FlgB is a rod protein of the bacterial flagellum, and the target here, flagellar basal body rod protein FlgB from Bacillota, offers a binder two kinds of surface side by side. Its helices present a greasy strip, built from L48, A49, L52, W95 and A98, where water is best squeezed out. Around that strip sit charged and polar groups: E45, K88, H106, R109 and R4, plus a short strand and loop, R41 to F44. A binder must bury oil against oil without stranding a charge, and still offer polar partners at the rim.

The starting binder is a 72-residue minibinder with two helices joined by a loop. All structures and binding outcomes below are computed, not measured; they are plausible, but remain predictions.

Target sequence: MIGRDLAARIVEQAIDAASLRQRVLANNLANAMTPGFKRSRVDFETELARALAKGGDPDQVRPTVVRETDSIGRPDGNNVDVEAESVKMAANQIWYAALTRQINDHFDRLRMVITEGRR

Starting binder: MSKEEEREELIEEIREQLIKIFEDVGEIFNNPGDEEGGESIIEVLKKIMEELEALNKLFEKLEKVIEEEEEE

The two are predicted to dock like this:
């Protein structure tokens, strides 16, 4: 069962992961013309879902940055796909907005309702 | 069904909905070969938006159940 404080920590970590991902994706784009550059990704949400599903400790899940060295890219060794990175950046912005506005607001409202009942 | 049991069922539904949302978000960002075709990034985003709307409704129901408990 997700408690109030645990839910807030999960949302904060997810917001931090999305913020980190925006910087990582921007760095990939900035290096789209750098010979030999390999893009990185941020892993978090899949591992969080696994922890929630199996009753693990979601509070121990941390965002990780993974460099994609195995993908085949351009002849200069760069594996950045500008169009794909741009779409992923837009998707991450939408996800960040959902985290900060919709999900966080629901948990904050529940917190306020419980606190007022305790008064 | 008691209000306490209704609250606990809603909390479990919320957990399940969050799991689904996080799985779909991970699919967007951890799938290195995701292009057009089957489930493109845009189609997954549409699913996430629907899942978020469903989550909003579950939270609204939970908030009502909690308010009713406090009034009683």
């Amino acid at each position: 069962m997700i408690g109030r404080d645990l839910a807030a920590r999960i949302v904060e970590q997810a917001i931090d992961a999305a913020s980190l991902r925006q910087r990582v994706l921007a760095n990939n784009l900035a290096n789209a013309m750098t010979p030999g550059f390999k893009r990185s990704r941020v892993d978090f949400e899949t591992e969080l879902a696994r922890a929630l599903a199996k009753g693990g400790d979601p509070d121990q899940v941390r965002p990780t940055v993974v460099r994609e060295t195995d993908s085949i890219g351009r002849p200069d060794g760069n594996n950045v796909d500008v169009e794909a990175e741009s779409v992923k950046m837009a998707a991450n912005q939408i996800w960040y907005a959902a985290l900060t506005r919709q999900i966080n607001d629901h948990f904050d409202r529940l917190r306020m309702v419980i606190t007022e009942g305790r008064r | 069904m008691s209000k306490e049991e209704e609250r606990e069922e809603l909390i479990e539904e919320i957990r399940e909905q969050l799991i689904k949302i996080f799985e779909d978000v991970g699919e967007i960002f951890n799938n290195p070969g995701d292009e057009e075709g089957g489930e493109s990034i845009i189609e997954v985003l549409k699913k996430i938006m629907e899942e978020l709307e469903a989550l909003n409704k579950l939270f609204e129901k939970l908030e009502k159940v909690i308010e009713e408990e406090e009034e009683e």

Each variant is compared with the parent, the best-ranked design at that point.

### I19→K + F59→L

I19, on the binder's first helix, rests against the target's L52 and A53. F59, on the second helix, covers H106, F107 and L110. The first variant puts a charged lysine at 19 and a smaller, non-aromatic leucine at 59.

Computationally, this binder binds less favorably than the parent, which stays unchanged. K19 still lies along L52 and A53, while L59 touches H106 and R109 but loses F107 and L110. A likely reason is that lysine's charge is poorly matched to an apolar patch, though the two substitutions can't be separated.

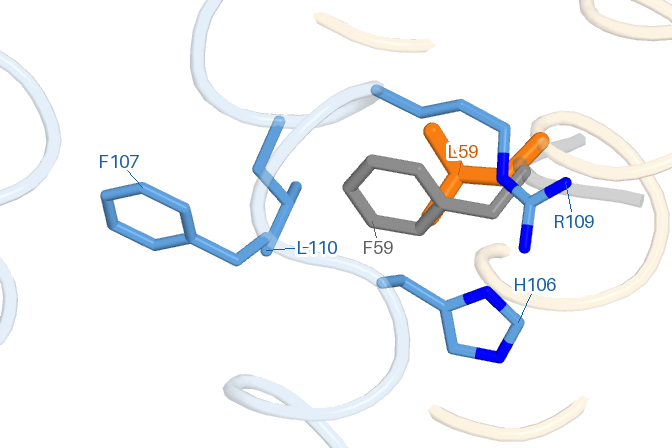
F59→L, with the target's H106, F107, R109 and L110; old side chain gray, new one orange, target residues blue. Only one of the repeated predictions is pictured each time, with dashes for its possible hydrogen bonds; the text counts only contacts that most of the models share.

### F22→Y + V25→I

Both positions are on helix 1. F22 sits in the greasy strip against the target's E45, L48, A49, L52 and W95, and V25 leans on E45 and W95. Tyrosine adds a hydroxyl to the ring; isoleucine adds one carbon to valine.

With both substitutions in place, the variant is predicted to underperform the parent by a wide margin, so neither is kept. Y22 loses L52, while I25 keeps both of its neighbors. R15's hydrogen bond to the backbone of L52 also disappears. The added hydroxyl may be costly in so apolar a setting.

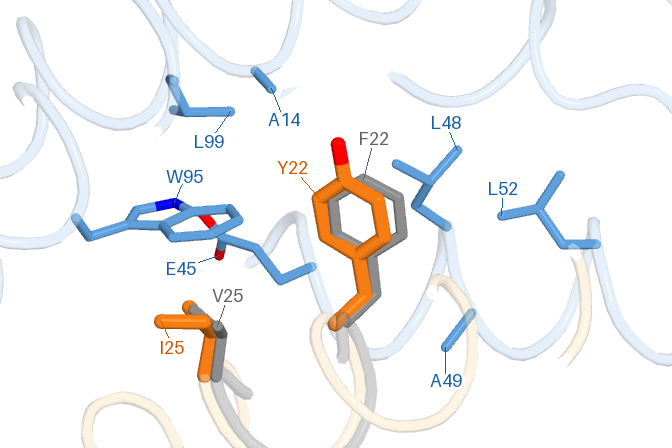
F22→Y and V25→I, with the target's A14, E45, L48, A49, L52, W95 and L99.

### N31→T + E63→D

N31, in the loop, only grazes the target's K88. E63, on helix 2, forms a salt bridge with R109. This variant swaps in threonine at 31 and, at 63, an aspartate with the same charge on a shorter side chain.

Provided both substitutions are present, the binder's predicted hold on the target tightens, and this variant becomes the parent. D63 keeps the salt bridge, and T31 makes only glancing contact with R41 and E68. The pose also shifts: N30's side chain now hydrogen-bonds to the backbone of V42 and F44. Those new bonds may help, but the contacts don't show which substitution matters.

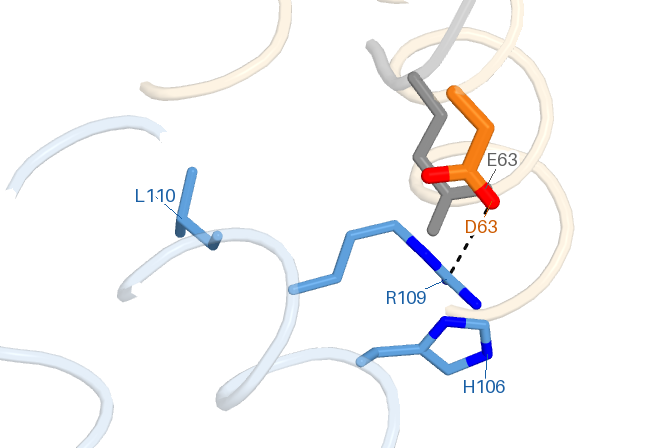
E63→D, with the target's H106, R109 and L110.

### I19→A + F59→L

I19 still covers the target's L52 and A53, and in the new parent F59 rests on H106 alone. Leucine at 59 returns, this time with alanine at 19, which is apolar but much smaller than isoleucine.

From what the model says, the pair likely diminishes binding, and the parent stands. A19 has only slight contact with A49, L52 and A53. L59 reaches H106 and R109, yet N30 loses its hydrogen bonds to the backbone of V42 and F44. Alanine probably leaves too little side chain to cover the apolar patch.

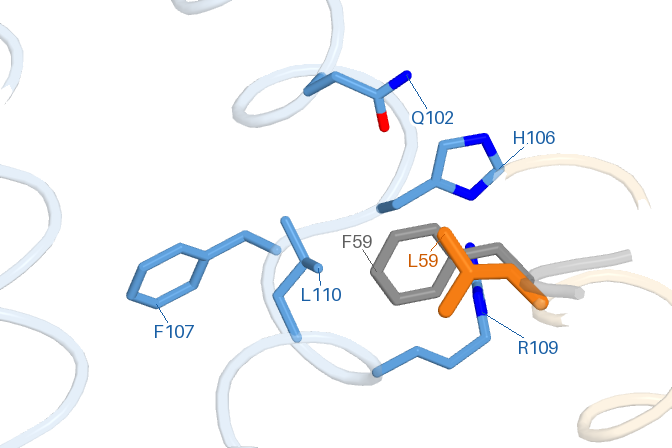
F59→L, with the target's Q102, H106, F107, R109 and L110.

### I41→L + I66→Y

I41 opens helix 2 and touches the target's V87 and K88. I66, near the far end of that helix, has no steady target contact in this parent. Leucine is an isomer of isoleucine, while tyrosine brings a large, partly polar ring.

Carrying both, the complex appears less stable than the parent's in the model, and neither is carried forward. L41 keeps V87 but loses K88, and Y66 finds no steady partner. The pose shifts, and N30 trades its bonds to the V42 and F44 backbone for one to R41. That lost network may explain the drop, though the contacts don't say which substitution disturbs it.

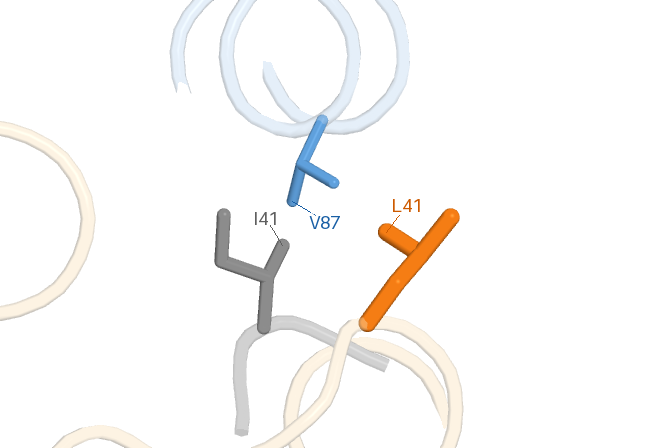
I41→L, with the target's V87; the old binder is laid onto the new pose.

### V25→S + F59→D

V25 sits between the target's E45 and W95, one acidic and one aromatic. F59 lies on H106, with R109 nearby. Serine makes position 25 smaller and polar; aspartate replaces an aromatic ring with a negative charge.

This pair leaves a stronger binder, by the model's estimate, and the variant becomes the parent. S25 keeps both neighbors, while D59 hydrogen-bonds to H106 and forms a salt bridge with R109. The pose shifts as well, bringing I11 onto G3 and L18 onto L6 and I10. An acid facing a basic arginine is a plausible source of the gain, although serine's share is unknown.

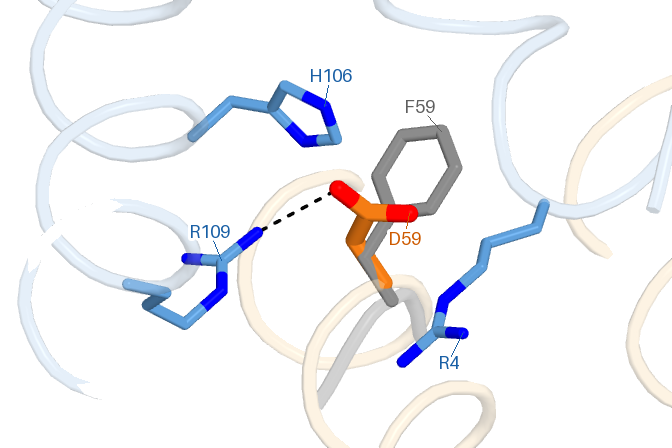
F59→D, with the target's R4, H106 and R109; the old binder is laid onto the new pose.

### F22→A + D59→L

In this parent F22 is more deeply engaged, touching the target's I10, A14, E45, L48, A49 and W95. D59 holds H106 and R109. The variant cuts the phenylalanine back to alanine and replaces the aspartate with leucine.

In the model, the binder with these two substitutions binds far less favorably than the parent, which is retained. A22 reaches only L48 and A49. L59 touches A7 and R109, but the salt bridge is gone. The likely cost is twofold, a lost aromatic ring and a lost charge pair, in proportions the model doesn't reveal.

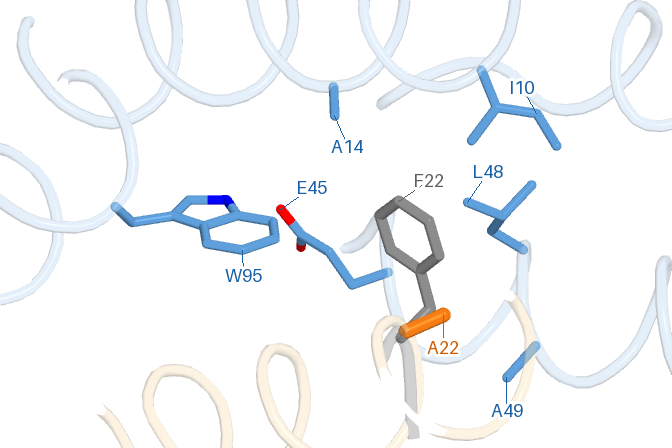
F22→A, with the target's I10, A14, E45, L48, A49 and W95.

### S25→V + I66→Y

S25 rests against the target's E45 and W95, and I66 now lies on R4. Here valine returns to position 25, alongside tyrosine at 66.

With the two in place, the variant is expected to fall short of the parent, which carries on. V25 and Y66 touch the same target residues as their predecessors. The visible change is at N30, which loses its bonds to the backbone of E45 and T46. Apolar valine may suit the spot beside acidic E45 less well than serine, but the direct contacts don't settle it.

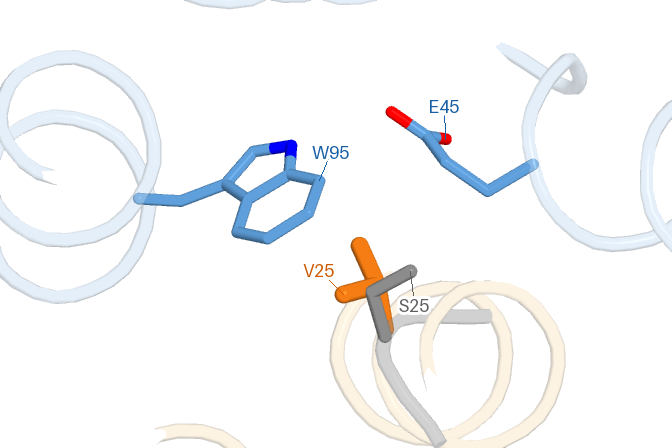
S25→V, with the target's E45 and W95.

### S25→V + N30→T

N30, at the end of helix 1, is the binder's main polar anchor. Its side chain hydrogen-bonds to the target's backbone at V42, E45 and T46 and to the side chain of T46, and it also lies against D43. Threonine is polar too, but it has a hydroxyl where asparagine has an amide. Valine again replaces S25, beside E45 and W95.

Provided both are present, the binder's hold is predicted to loosen greatly, and the parent stays. T30 only brushes R41, D43 and T46, with no hydrogen bond, while V25 keeps its contacts. The pose shifts, and L18 leaves L6 and I10. Losing the amide, which can both donate and accept hydrogen bonds, probably matters here.

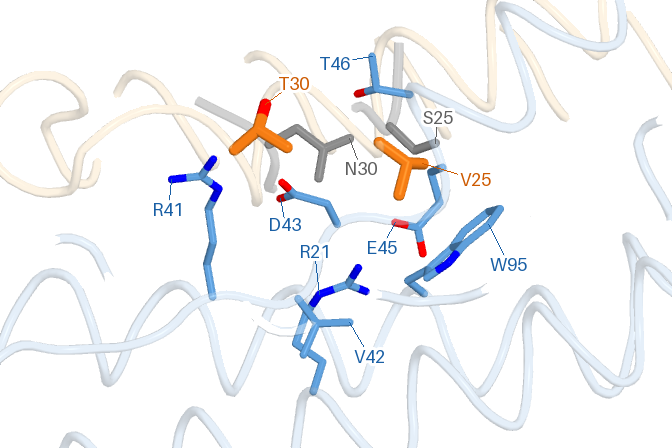
N30→T and S25→V, with the target's R21, R41, V42, D43, E45, T46 and W95.

### S25→V + I66→L

S25 and its neighbors E45 and W95 are tested again, now with leucine in place of I66, which rests on the target's R4. Leucine has the same size and greasiness as isoleucine but a different shape.

From what the model says, this combination likely diminishes binding severely, so the parent is unchanged. V25 keeps its contacts, but L66 moves from R4 to M112. The pose shifts, separating I11 from G3 and L18 from L6 and I10. Such mild substitutions don't obviously account for so large a loss.

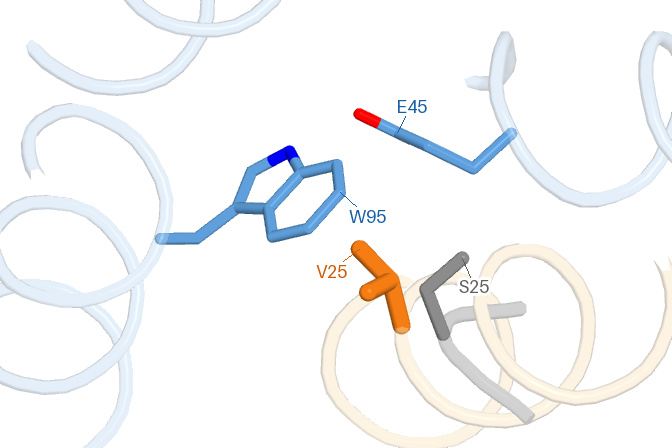
S25→V, with the target's E45 and W95.

### I48→T + L52→Y

Both residues face the greasy strip from helix 2: I48 touches the target's W95, and L52 touches A98 and Q102. Threonine makes position 48 more polar, and tyrosine makes position 52 much bulkier.

Carrying this pair, the complex appears far less stable than the parent's in the model, and the parent remains. T48 stays on W95, and Y52 actually gains W95 and L99. Yet N30 loses its bonds to the backbone of V42, E45 and T46. The larger ring may crowd the interface, so that added contact doesn't pay.

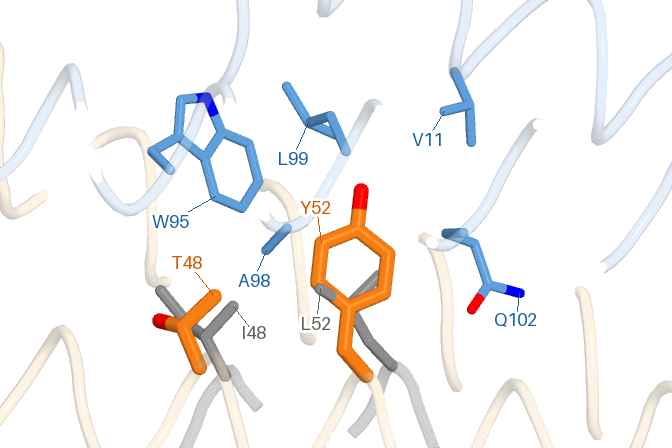
L52→Y and I48→T, with the target's V11, W95, A98, L99 and Q102.

### F29→D + M49→R

F29, on helix 1, lies across the target's R21, A91, N92 and W95. M49, on helix 2, covers A98. Both apolar side chains become charged, one negative and one positive.

The pair leaves a much weaker binder, according to the prediction, and the parent is kept. The model can't place this variant reliably, so it offers no new contacts to interpret. Putting charges where side chains meet W95 and A98 is a reasonable suspect, even with R21 close to position 29.

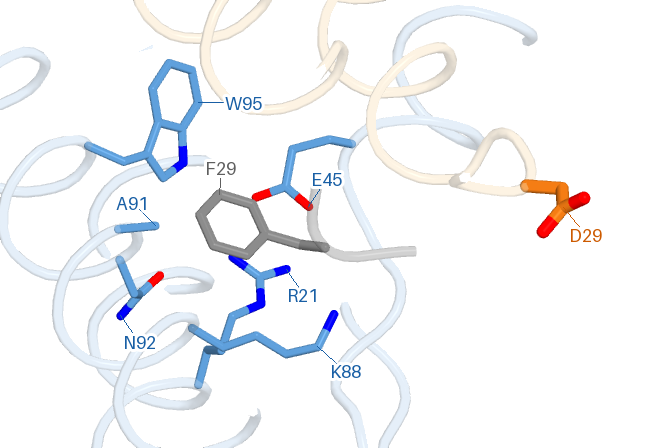
F29→D, with the target's R21, E45, K88, A91, N92 and W95; the variant is laid onto the earlier design's pose.

### L55→N + L62→W

L55 sits on the target's A7, and L62, a little further along helix 2, lightly touches G3 and R4. Asparagine brings polarity to 55, and tryptophan brings a large aromatic ring to 62.

Computationally, the variant compares very unfavorably with the parent, which holds its place. N55 loses A7 and makes only passing contact with Q102, while W62 settles on R4. L18 also comes away from L6 and I10. Polar asparagine is probably a poor stand-in for leucine beside an alanine, but the tryptophan may contribute too.

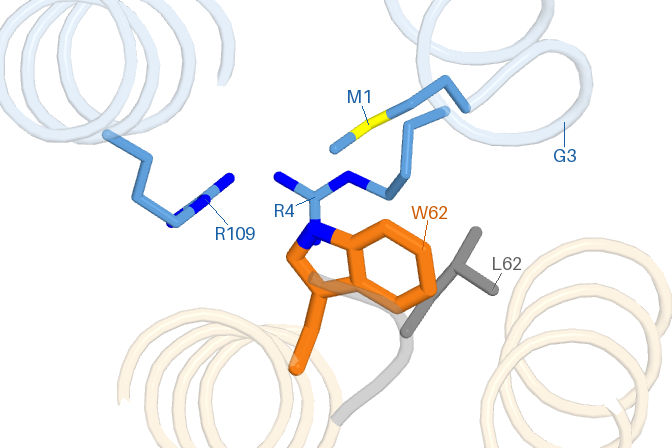
L62→W, with the target's M1, G3, R4 and R109.

### E35→D + E60→P

E35 is a loop residue with no steady target contact. E60, within helix 2, lies against the target's R109. Aspartate is a mild change at 35, whereas proline at 60 removes a charge and fits poorly inside a helix.

With both in place, the variant is predicted to trail the parent badly, and neither is adopted. P60 hardly meets R109, and contacts on helix 1 vanish as well, I11 from G3 and L18 from L6 and I10. Proline disrupting the helix is the likelier cause, since D35 still touches nothing.

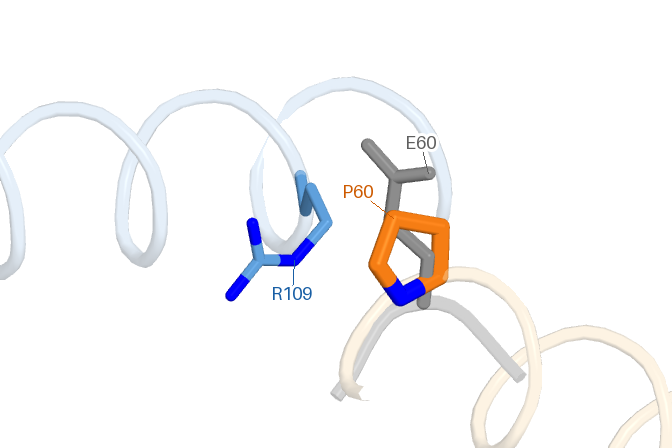
E60→P, with the target's R109.

### I11→P + G33→V

I11, on helix 1, rests on the target's G3. G33, in the loop, just reaches K88. Proline now enters the first helix, and valine gives the loop glycine a side chain.

Provided both are present, the binder's grip is expected to loosen considerably, so the parent continues. P11 still meets G3, V33 gains A84 and K88, and D59 adds a salt bridge with R4. Against that, L18 loses L6 and I10. Proline's poor fit within a helix may outweigh the new contacts.

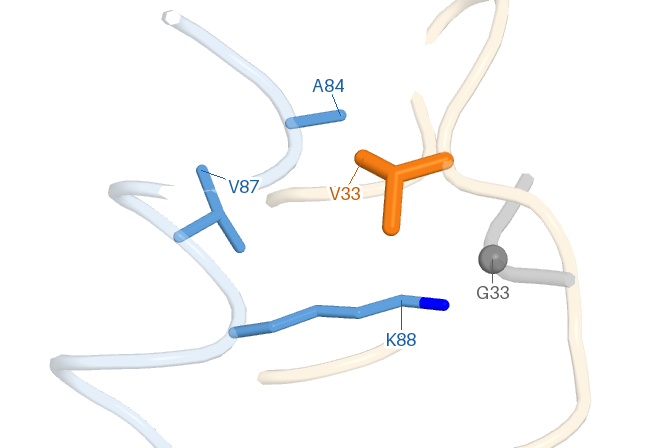
G33→V, with the target's A84, V87 and K88.

### F22→Y + E70→K

F22 fills its place among the target's I10, A14, E45, L48, A49 and W95. E70, near the end of helix 2, lightly touches R4. Tyrosine is tried again at 22, this time with a charge reversal at 70.

From what the model says, the pair likely weakens binding sharply, and the parent survives. No dependable pose emerges, so new contacts can't be read. A hydroxyl among apolar residues and a lysine near basic R4 are both plausible liabilities.

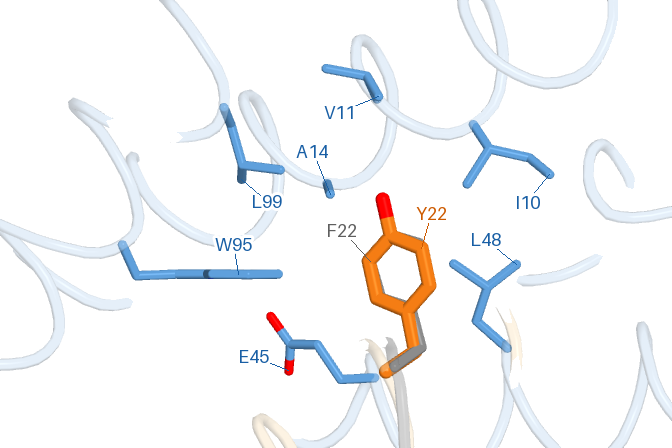
F22→Y, with the target's I10, V11, A14, E45, L48, W95 and L99.

### F22→N + G33→W

The same F22 pocket is tested with asparagine, which is smaller and polar. In the loop, G33, at the edge of K88, becomes a bulky tryptophan.

Carrying both, the complex appears much less stable than the parent's in the model, and the parent is unchanged. Again the model gives no trustworthy placement. Losing an aromatic ring from an apolar site is the simplest explanation, though the tryptophan can't be cleared.

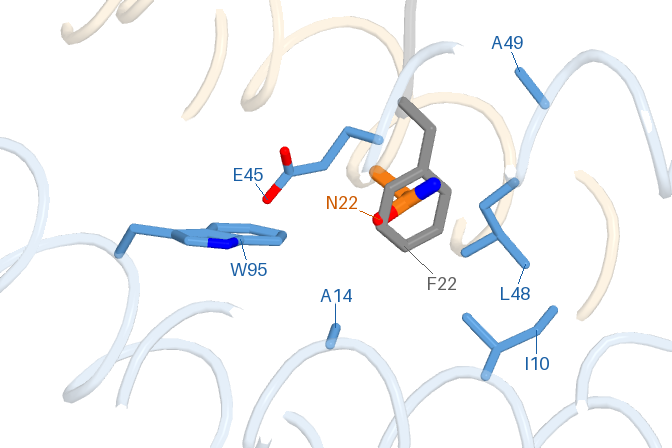
F22→N, with the target's I10, A14, E45, L48, A49 and W95.

### The final design

The best design carries V25→S, N31→T, F59→D and E63→D, and is predicted to bind far better than the starting binder.

Final binder: MSKEEEREELIEEIREQLIKIFEDSGEIFNTPGDEEGGESIIEVLKKIMEELEALNKLDEKLDKVIEEEEEE

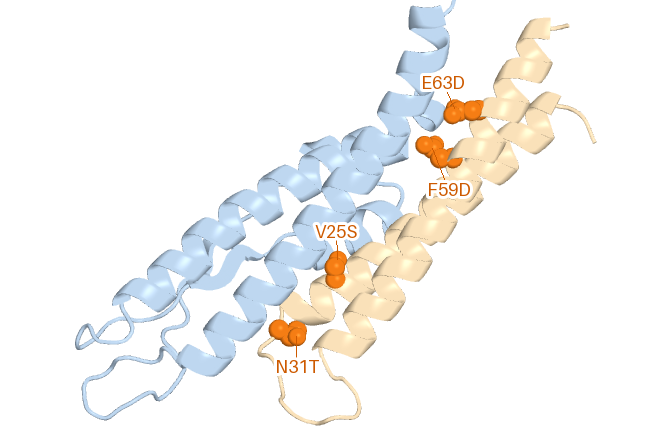
The whole final complex, with the target pale blue, the binder pale orange, and the side chains that differ from the start as orange spheres.

### What this target wants from a binder

The predictions favor a large, purely apolar aromatic at position 22, set among the target's I10, A14, L48, A49 and W95. Tyrosine, alanine and asparagine all accompany large losses there, though always with a second substitution. Around it, the predictions favor keeping apolar side chains at 19, 29, 48, 49, 52 and 55; the variants that change them all fare worse, again only in pairs.

At the polar rim, they favor asparagine at 30, whose side chain bonds to the backbone of V42, E45 and T46. Serine at 25 looks preferable to valine beside E45 and W95, but it was never tested alone.

Near the target's basic residues, acids look best. In the final model D59 pairs with R109 and H106, and D63 with R4 and R109. Leucine at 59 appears only in weaker variants, each with another change.

What to avoid, on this evidence, is polarity or charge against the greasy strip, proline within either helix, and bulk added merely to gain contacts. Isoleucine at 66 and glycine at 33 also seem worth keeping, though the reasons there are less clear.